Biochemist: Our target is a TfoX N-terminal domain-containing protein from Cellulomonas: MVDEVLVGRVRELVGARVPVEERRMFGGVAFLVGGHMAVGVSGKQGGLMVRVPPEETPSLLAEPGTRPFEMRGRGLAGWLLVEPGAVADDDELDRWVDAGVAHARSLPPKE

The starting design is a 67-residue minibinder: RVQELIDRLARGDTSLRRVREFAREVRDLGPEELEAAKRSVIRAVESTGSPRSKSALLAVYAMLSLN

The predicted pose of the binder on its target:
């Protein structure tokens, strides 16, 4: 079950910056900017999934409350998870949302 | 269906329309179908030679993992 309070907080932050497309799936919520997922709210694990520049992933994973997003046991560059506790503070959530939105906006849009 | 959409992404049909179509089609998958879709996406990532296709497929994998 997804944390609807966190979803609402993210919706407000992303929507204040850019046009956003919100998609509910599998108990979670994906926020798309220009057709690219910028931020997601995980239903089962809770917390935030953030798309970041692949080259910045190692340094961002050094921050507290982050975990690699894994595929078959290997962390995927360009994606990370932020624990719910690390985004309890509005300033911290804003920072992560801004990072994900900035990266998604840097990607080529599609028609 | 879902497999067909994954195949299109792997072949380079990575438009916003295809990503949106994928998100719609997977909404109703049950747990077993979701895991099968994840496995299919992993295979496609490993077999495609296109960086654009890999990027699109990884984004799809991320969306499938929001459960």
């Amino acid at each position: 079950m997804v944390d609807e309070v966190l979803v609402g907080r993210v919706r407000e932050l992303v929507g204040a910056r850019v046009p956003v497309e919100e998609r509910r799936m599998f108990g979670g919520v994906a926020f798309l900017v220009g057709g690219h997922m910028a931020v997601g709210v995980s239903g089962k694990q809770g917390g935030l999934m953030v798309r970041v520049p692949p080259e910045e992933t190692p340094s961002l994973l050094a921050e507290p409350g982050t975990r690699p997003f894994e595929m078959r046991g290997r962390g995927l560059a360009g994606w990370l998870l932020v624990e719910p506790g690390a985004v309890a503070d509005d300033d911290e959530l804003d920072r992560w949302v801004d990072a994900g939105v900035a990266h998604a906006r840097s990607l080529p849009p599609k028609e | 269906r879902v497999q067909e959409l994954i195949d299109r992404l792997a072949r380079g049909d990575t438009s916003l329309r295809r990503v949106r179509e994928f998100a719609r089609e997977v909404r109703d998958l049950g747990p077993e179908e979701l895991e099968a879709a994840k496995r299919s996406v992993i295979r496609a990532v490993e077999s495609t030679g296109s960086p654009r296709s890999k990027s699109a497929l990884l984004a799809v994998y991320a969306m499938l993992s929001l459960n």

How does it sit?

Structural biologist: All structures and binding effects here are predicted, not measured. The binder's fourth helix lays Leu58, Tyr61, Ala62, Met63 and Leu66 across a hydrophobic target surface that includes Met25, Met37, Phe69, Met71 and Trp79. Its second and third helices add salt bridges to target Glu21 and Arg72.

Biochemist: Taking that as the parent, what does I42V+Y61F+M63E do?

Structural biologist: The predicted effect is strongly negative, and no reliable pose emerges. Binder Ile42 and Tyr61 both touched target Met71, while Met63 lay against target Met25. A charge on that greasy surface is a plausible problem, though the mutations aren't separated.

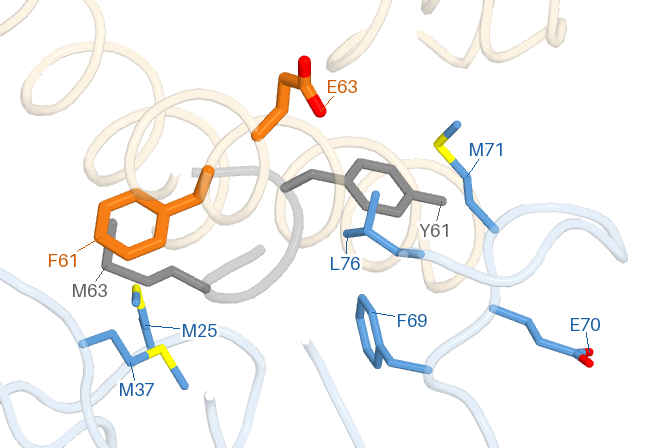
Y61F and M63E, with old side chains gray and new ones orange, near target Met25, Phe69 and Met71 in blue. Dashes in these pictures mark polar contacts in a single prediction; only those that persist from model to model count as bonds in the text.

Biochemist: And R17Y+L34F+Y61F+L66V?

Structural biologist: Strongly negative in the prediction, with the binder's placement uncertain. Its Leu66 reached target Ala30, Met37, Gly40 and Met49, a pocket that the shorter valine may fill poorly.

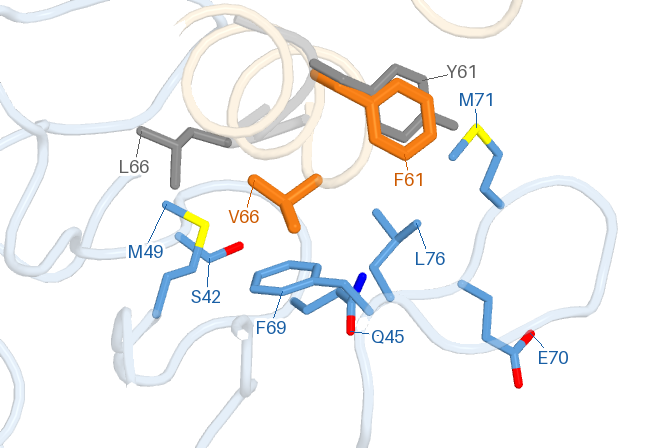
L66V and Y61F near target Met49, Phe69 and Met71.

Biochemist: What about L9F+R24E+S50D+L58I?

Structural biologist: The predicted effect is positive, so this candidate becomes the parent. Binder Ile58 keeps target Leu76 and trades Met71 for Trp79, perhaps fitting better because it branches nearer the backbone. The other mutated residues make no consistent target contact, but could contribute indirectly.

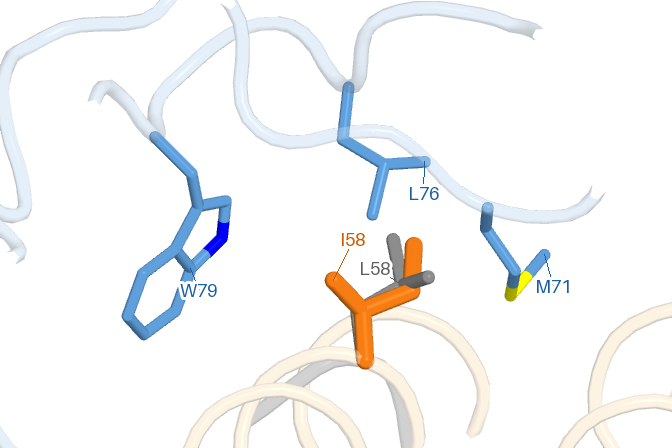
L58I with target Met71, Leu76 and Trp79.

Biochemist: How does L16F+R17G+V19T+I42Q compare?

Structural biologist: Its predicted effect is negative. In the binder's second helix, residue 16 leaves target Lys110 and Glu111 for Glu21 and Gly35, and Thr19 hydrogen-bonds to Lys110 where valine packed. Binder Gln42 keeps isoleucine's partners. Losing hydrophobic character at 19 and 42 may outweigh the new bond.

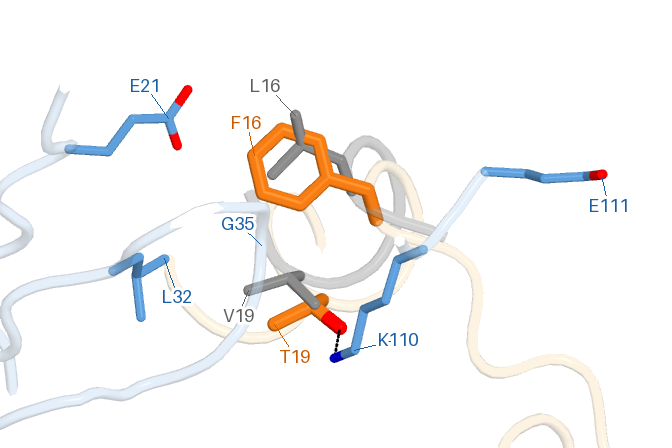
L16F and V19T with target Glu21, Gly35 and Lys110.

Biochemist: And L34F+E46K+L66M?

Structural biologist: The prediction is negative. Reversing the charge at binder position 46 removes the salt bridge to target Arg72, and Phe34 only grazes target Phe26, where leucine packed. Binder Met66 additionally reaches target Gly28 and Val29, apparently without compensating.

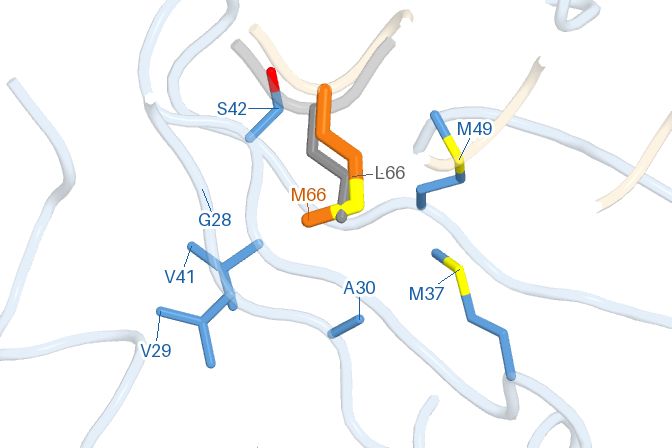
L66M among target Gly28, Val29, Ala30 and Met37.

Biochemist: What happens with L16A+E46L+A62E?

Structural biologist: A large negative effect is predicted, without a dependable pose. Binder Ala62 sat against target Phe69 and Trp79, where glutamate probably brings unwelcome bulk and charge. Binder Leu46 also cannot form the bridge to target Arg72.

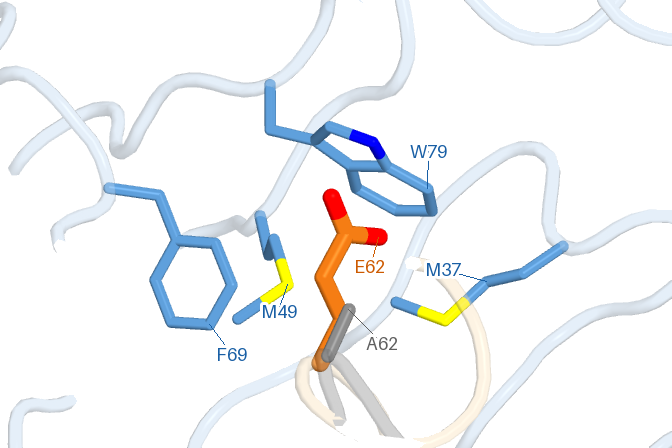
A62E laid onto the parent's pose, near target Phe69 and Trp79.

Biochemist: And with L16G+I42H+E46S+A62N?

Structural biologist: Again the predicted effect is strongly negative, and the docking is unresolved. Even neutral asparagine may be too large or polar for binder position 62, although this candidate also gives up the acid at 46.

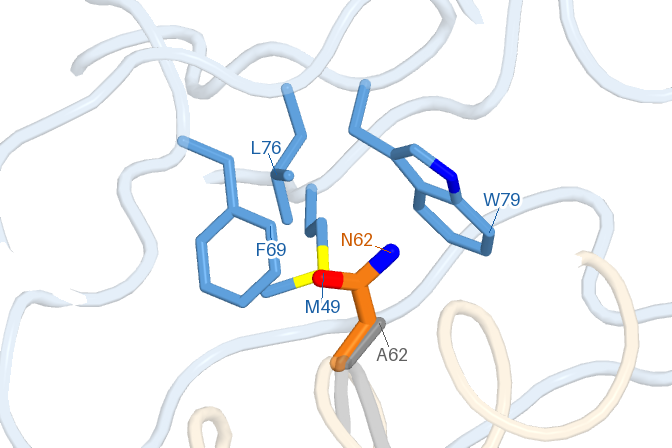
A62N laid onto the parent's pose, near target Phe69, Leu76 and Trp79.

Biochemist: How about L16E+M63E+N67D?

Structural biologist: It has a strongly negative predicted effect, with no trustworthy complex to inspect. Acids replace binder residues that lay against target Lys110, Met25 and Phe26, respectively. This candidate alone can't tell us which matters.

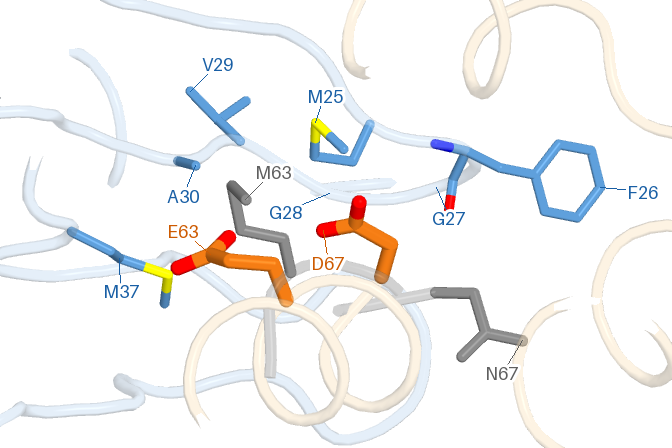
M63E and N67D laid onto the parent's pose, near target Met25 and Phe26.

Biochemist: What does T14V+L16E+A37L+N67D give?

Structural biologist: The predicted effect is about neutral, and the parent stays. Binder Asp67 preserves asparagine's contacts with target Phe26 and Lys44. Binder Glu16 approaches the like-charged target Glu21, which loses its bridge to binder Arg20, while Val19 gains packing against target Leu32. Since L16E and N67D are tolerated here, M63E looks like the previous candidate's main liability.

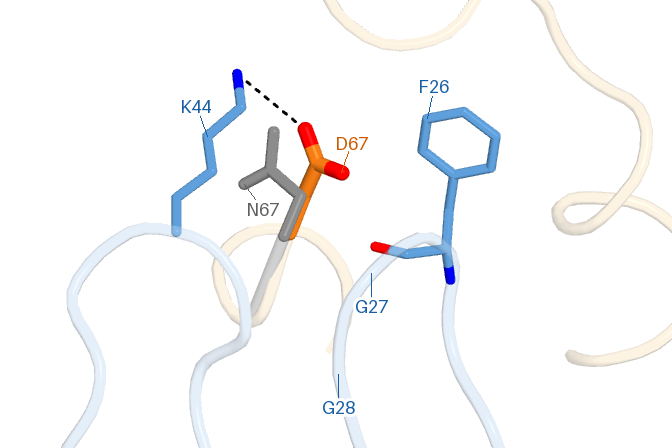
N67D beside target Phe26 and Lys44.

Biochemist: And S55D+A59S+N67S?

Structural biologist: The predicted effect is strongly positive, making this the new parent. On the binder's fourth helix, Asp55 turns a hydrogen bond with target Arg51 into a salt bridge. Binder Ser59 adds a hydrogen bond to that arginine while still resting on target Trp79. Binder Ser67 loses the backbone bond to target Lys44. Engaging Arg51 from neighboring helical turns is the likeliest benefit, though no mutation is isolated.

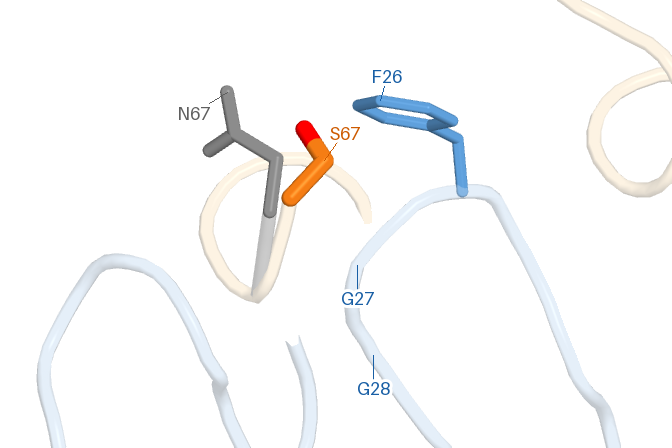
N67S beside target Phe26, Gly27 and Gly28.

Biochemist: What about T14E+L34W+A56W+S59Y?

Structural biologist: That is predicted to be strongly negative. Binder Tyr59 abandons target Arg51 and Trp79 for Leu32, Gly35 and Met37, and binder residue 14 loses its backbone hydrogen bond to target Lys110. Trp56 now packs against that lysine, but the added bulk seems to displace more useful contacts.

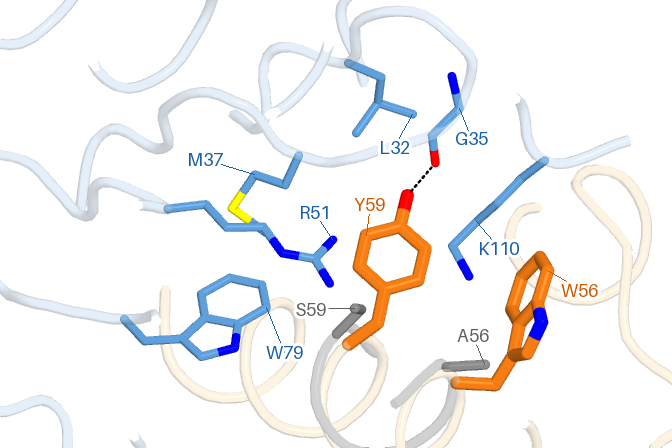
S59Y and A56W with target Leu32, Arg51, Trp79 and Lys110.

Biochemist: How does L16K+R27V+D55E+S65N fare?

Structural biologist: The computed effect is large and negative. Binder Glu55 still pairs with target Arg51 and also reaches Lys110. However, binder positions 16 and 65 lose hydrogen bonds to target Glu111 and Gln45, respectively. These shifts don't clearly explain so large a drop.

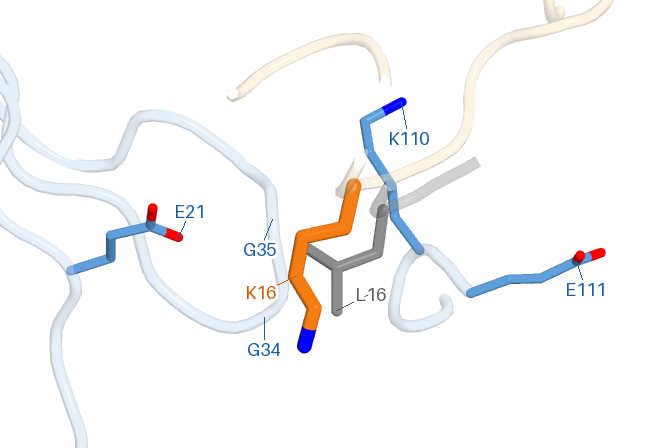
L16K near target Gly35, Lys110 and Glu111.

Biochemist: And L34F+A62G+L66M?

Structural biologist: Strongly negative, by prediction, and no pose is convincing. Glycine at binder position 62 removes the methyl group facing target Phe69 and Trp79 and may loosen the helix. L34F and L66M also appeared in an earlier negative candidate, so they may share responsibility.

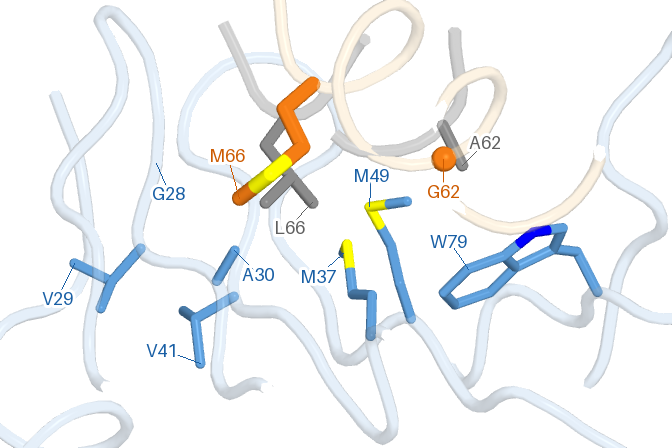
L66M and A62G with target Met37, Met49 and Trp79.

Biochemist: What comes of R20P+A23D+E24L+R27I?

Structural biologist: A strongly negative predicted effect. In the parent, binder Arg20 pairs with target Glu21, and binder Glu24 now pairs with target Arg23. Both bridges vanish, the binder shifts, and contacts with target Lys110 go too. Proline may also distort the second helix.

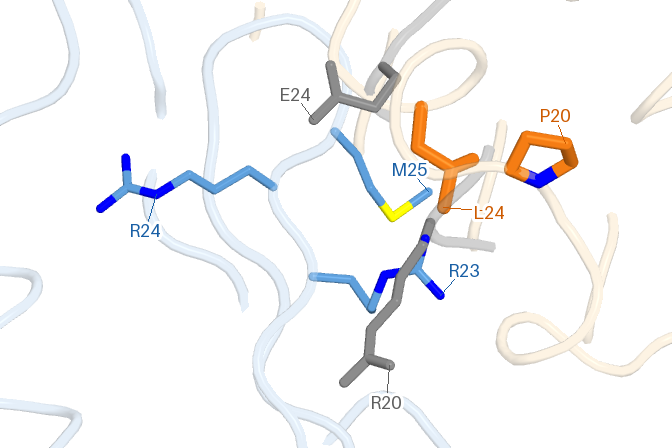
R20P and E24L near target Arg23, Arg24 and Met25, with the parent laid onto the new pose.

Biochemist: How about L29I+Y61W+S67F?

Structural biologist: The effect is predicted to be strongly negative. Binder Trp61 keeps tyrosine's packing and adds a hydrogen bond to the backbone of target Glu70. Binder Phe67 settles against target Met25 and Phe26, but binder Pro31 and Leu34 lose Phe26. The bulky terminal residue may be competing with the third helix for that ring.

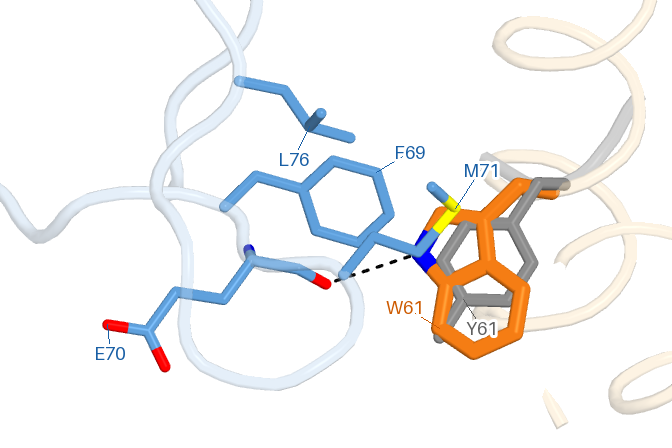
Y61W with target Phe69, Glu70 and Met71.

Biochemist: And L16I+P31W+S59W+L66H?

Structural biologist: The prediction is strongly negative and leaves the binding mode uncertain. Tryptophan at binder position 59 removes the hydroxyl that suited target Arg51, and histidine at 66 offers a polar ring to a largely hydrophobic pocket. Either could be costly.

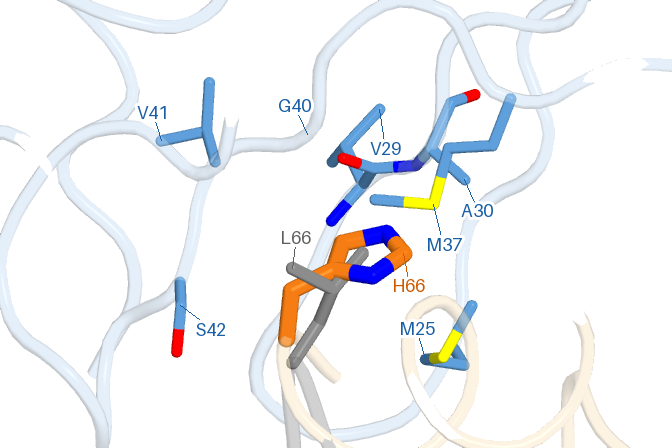
L66H laid onto the parent's pose, among target Met25, Ala30 and Met37.

Biochemist: What does R20F+E24Y+L66F do?

Structural biologist: Its predicted effect is strongly negative. Binder Phe66 touches more of the target than leucine did, including Phe26 and Val29. Yet the second helix loses its bridges to target Glu21 and Arg23 and its packing against Lys110. Extra aromatic contact apparently cannot replace these.

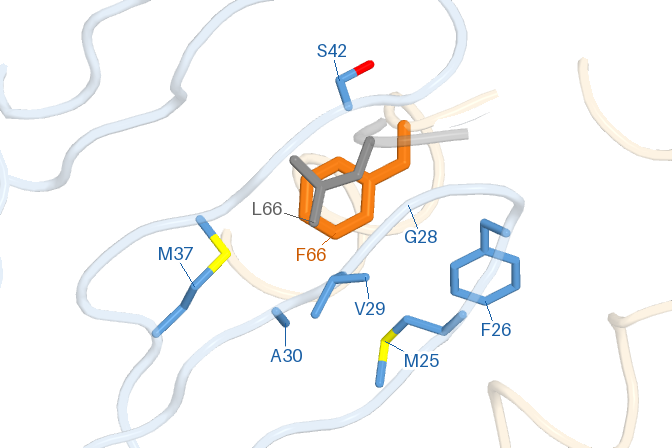
L66F among target Met25, Phe26, Val29 and Ser42.

Biochemist: Which design is best overall?

Structural biologist: The one combining L9F+R24E+S50D+L58I with S55D+A59S+N67S. Its predicted effect relative to the start is strongly positive, and its interface is modelled with confidence.

Its sequence is: RVQELIDRFARGDTSLRRVREFAEEVRDLGPEELEAAKRSVIRAVESTGDPRSKDALISVYAMLSLS

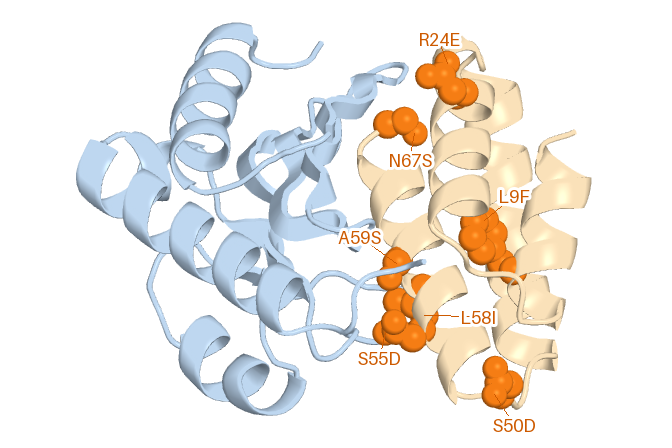
The final complex, with the target pale blue, the binder pale orange and side chains that differ from the start as orange spheres.

Biochemist: So what does this target want from a binder?

Structural biologist: The predictions favor a closely fitted hydrophobic face on the binder's fourth helix: Ile58 against target Leu76 and Trp79, Tyr61 and little Ala62 against target Phe69, Met63 against target Met25, and Leu66 in the pocket around target Met37 and Met49. On the third helix, Pro31 and Leu34 cover target Phe26, and Ile42 covers target Met71.

Around that core, they favor complementary polar side chains: Asp55 and Ser59 for target Arg51, Glu46 for target Arg72, Arg20 for target Glu21, and Glu24 for target Arg23. Binder residues 14, 16 and 19 hold target Lys110.

Because the mutations come in groups, single-position rules remain inferences. Still, the predictions argue against an acid at binder position 63, replacing Ala62 or Leu66, large rings at 59 or 67, and trading salt bridges for more packing.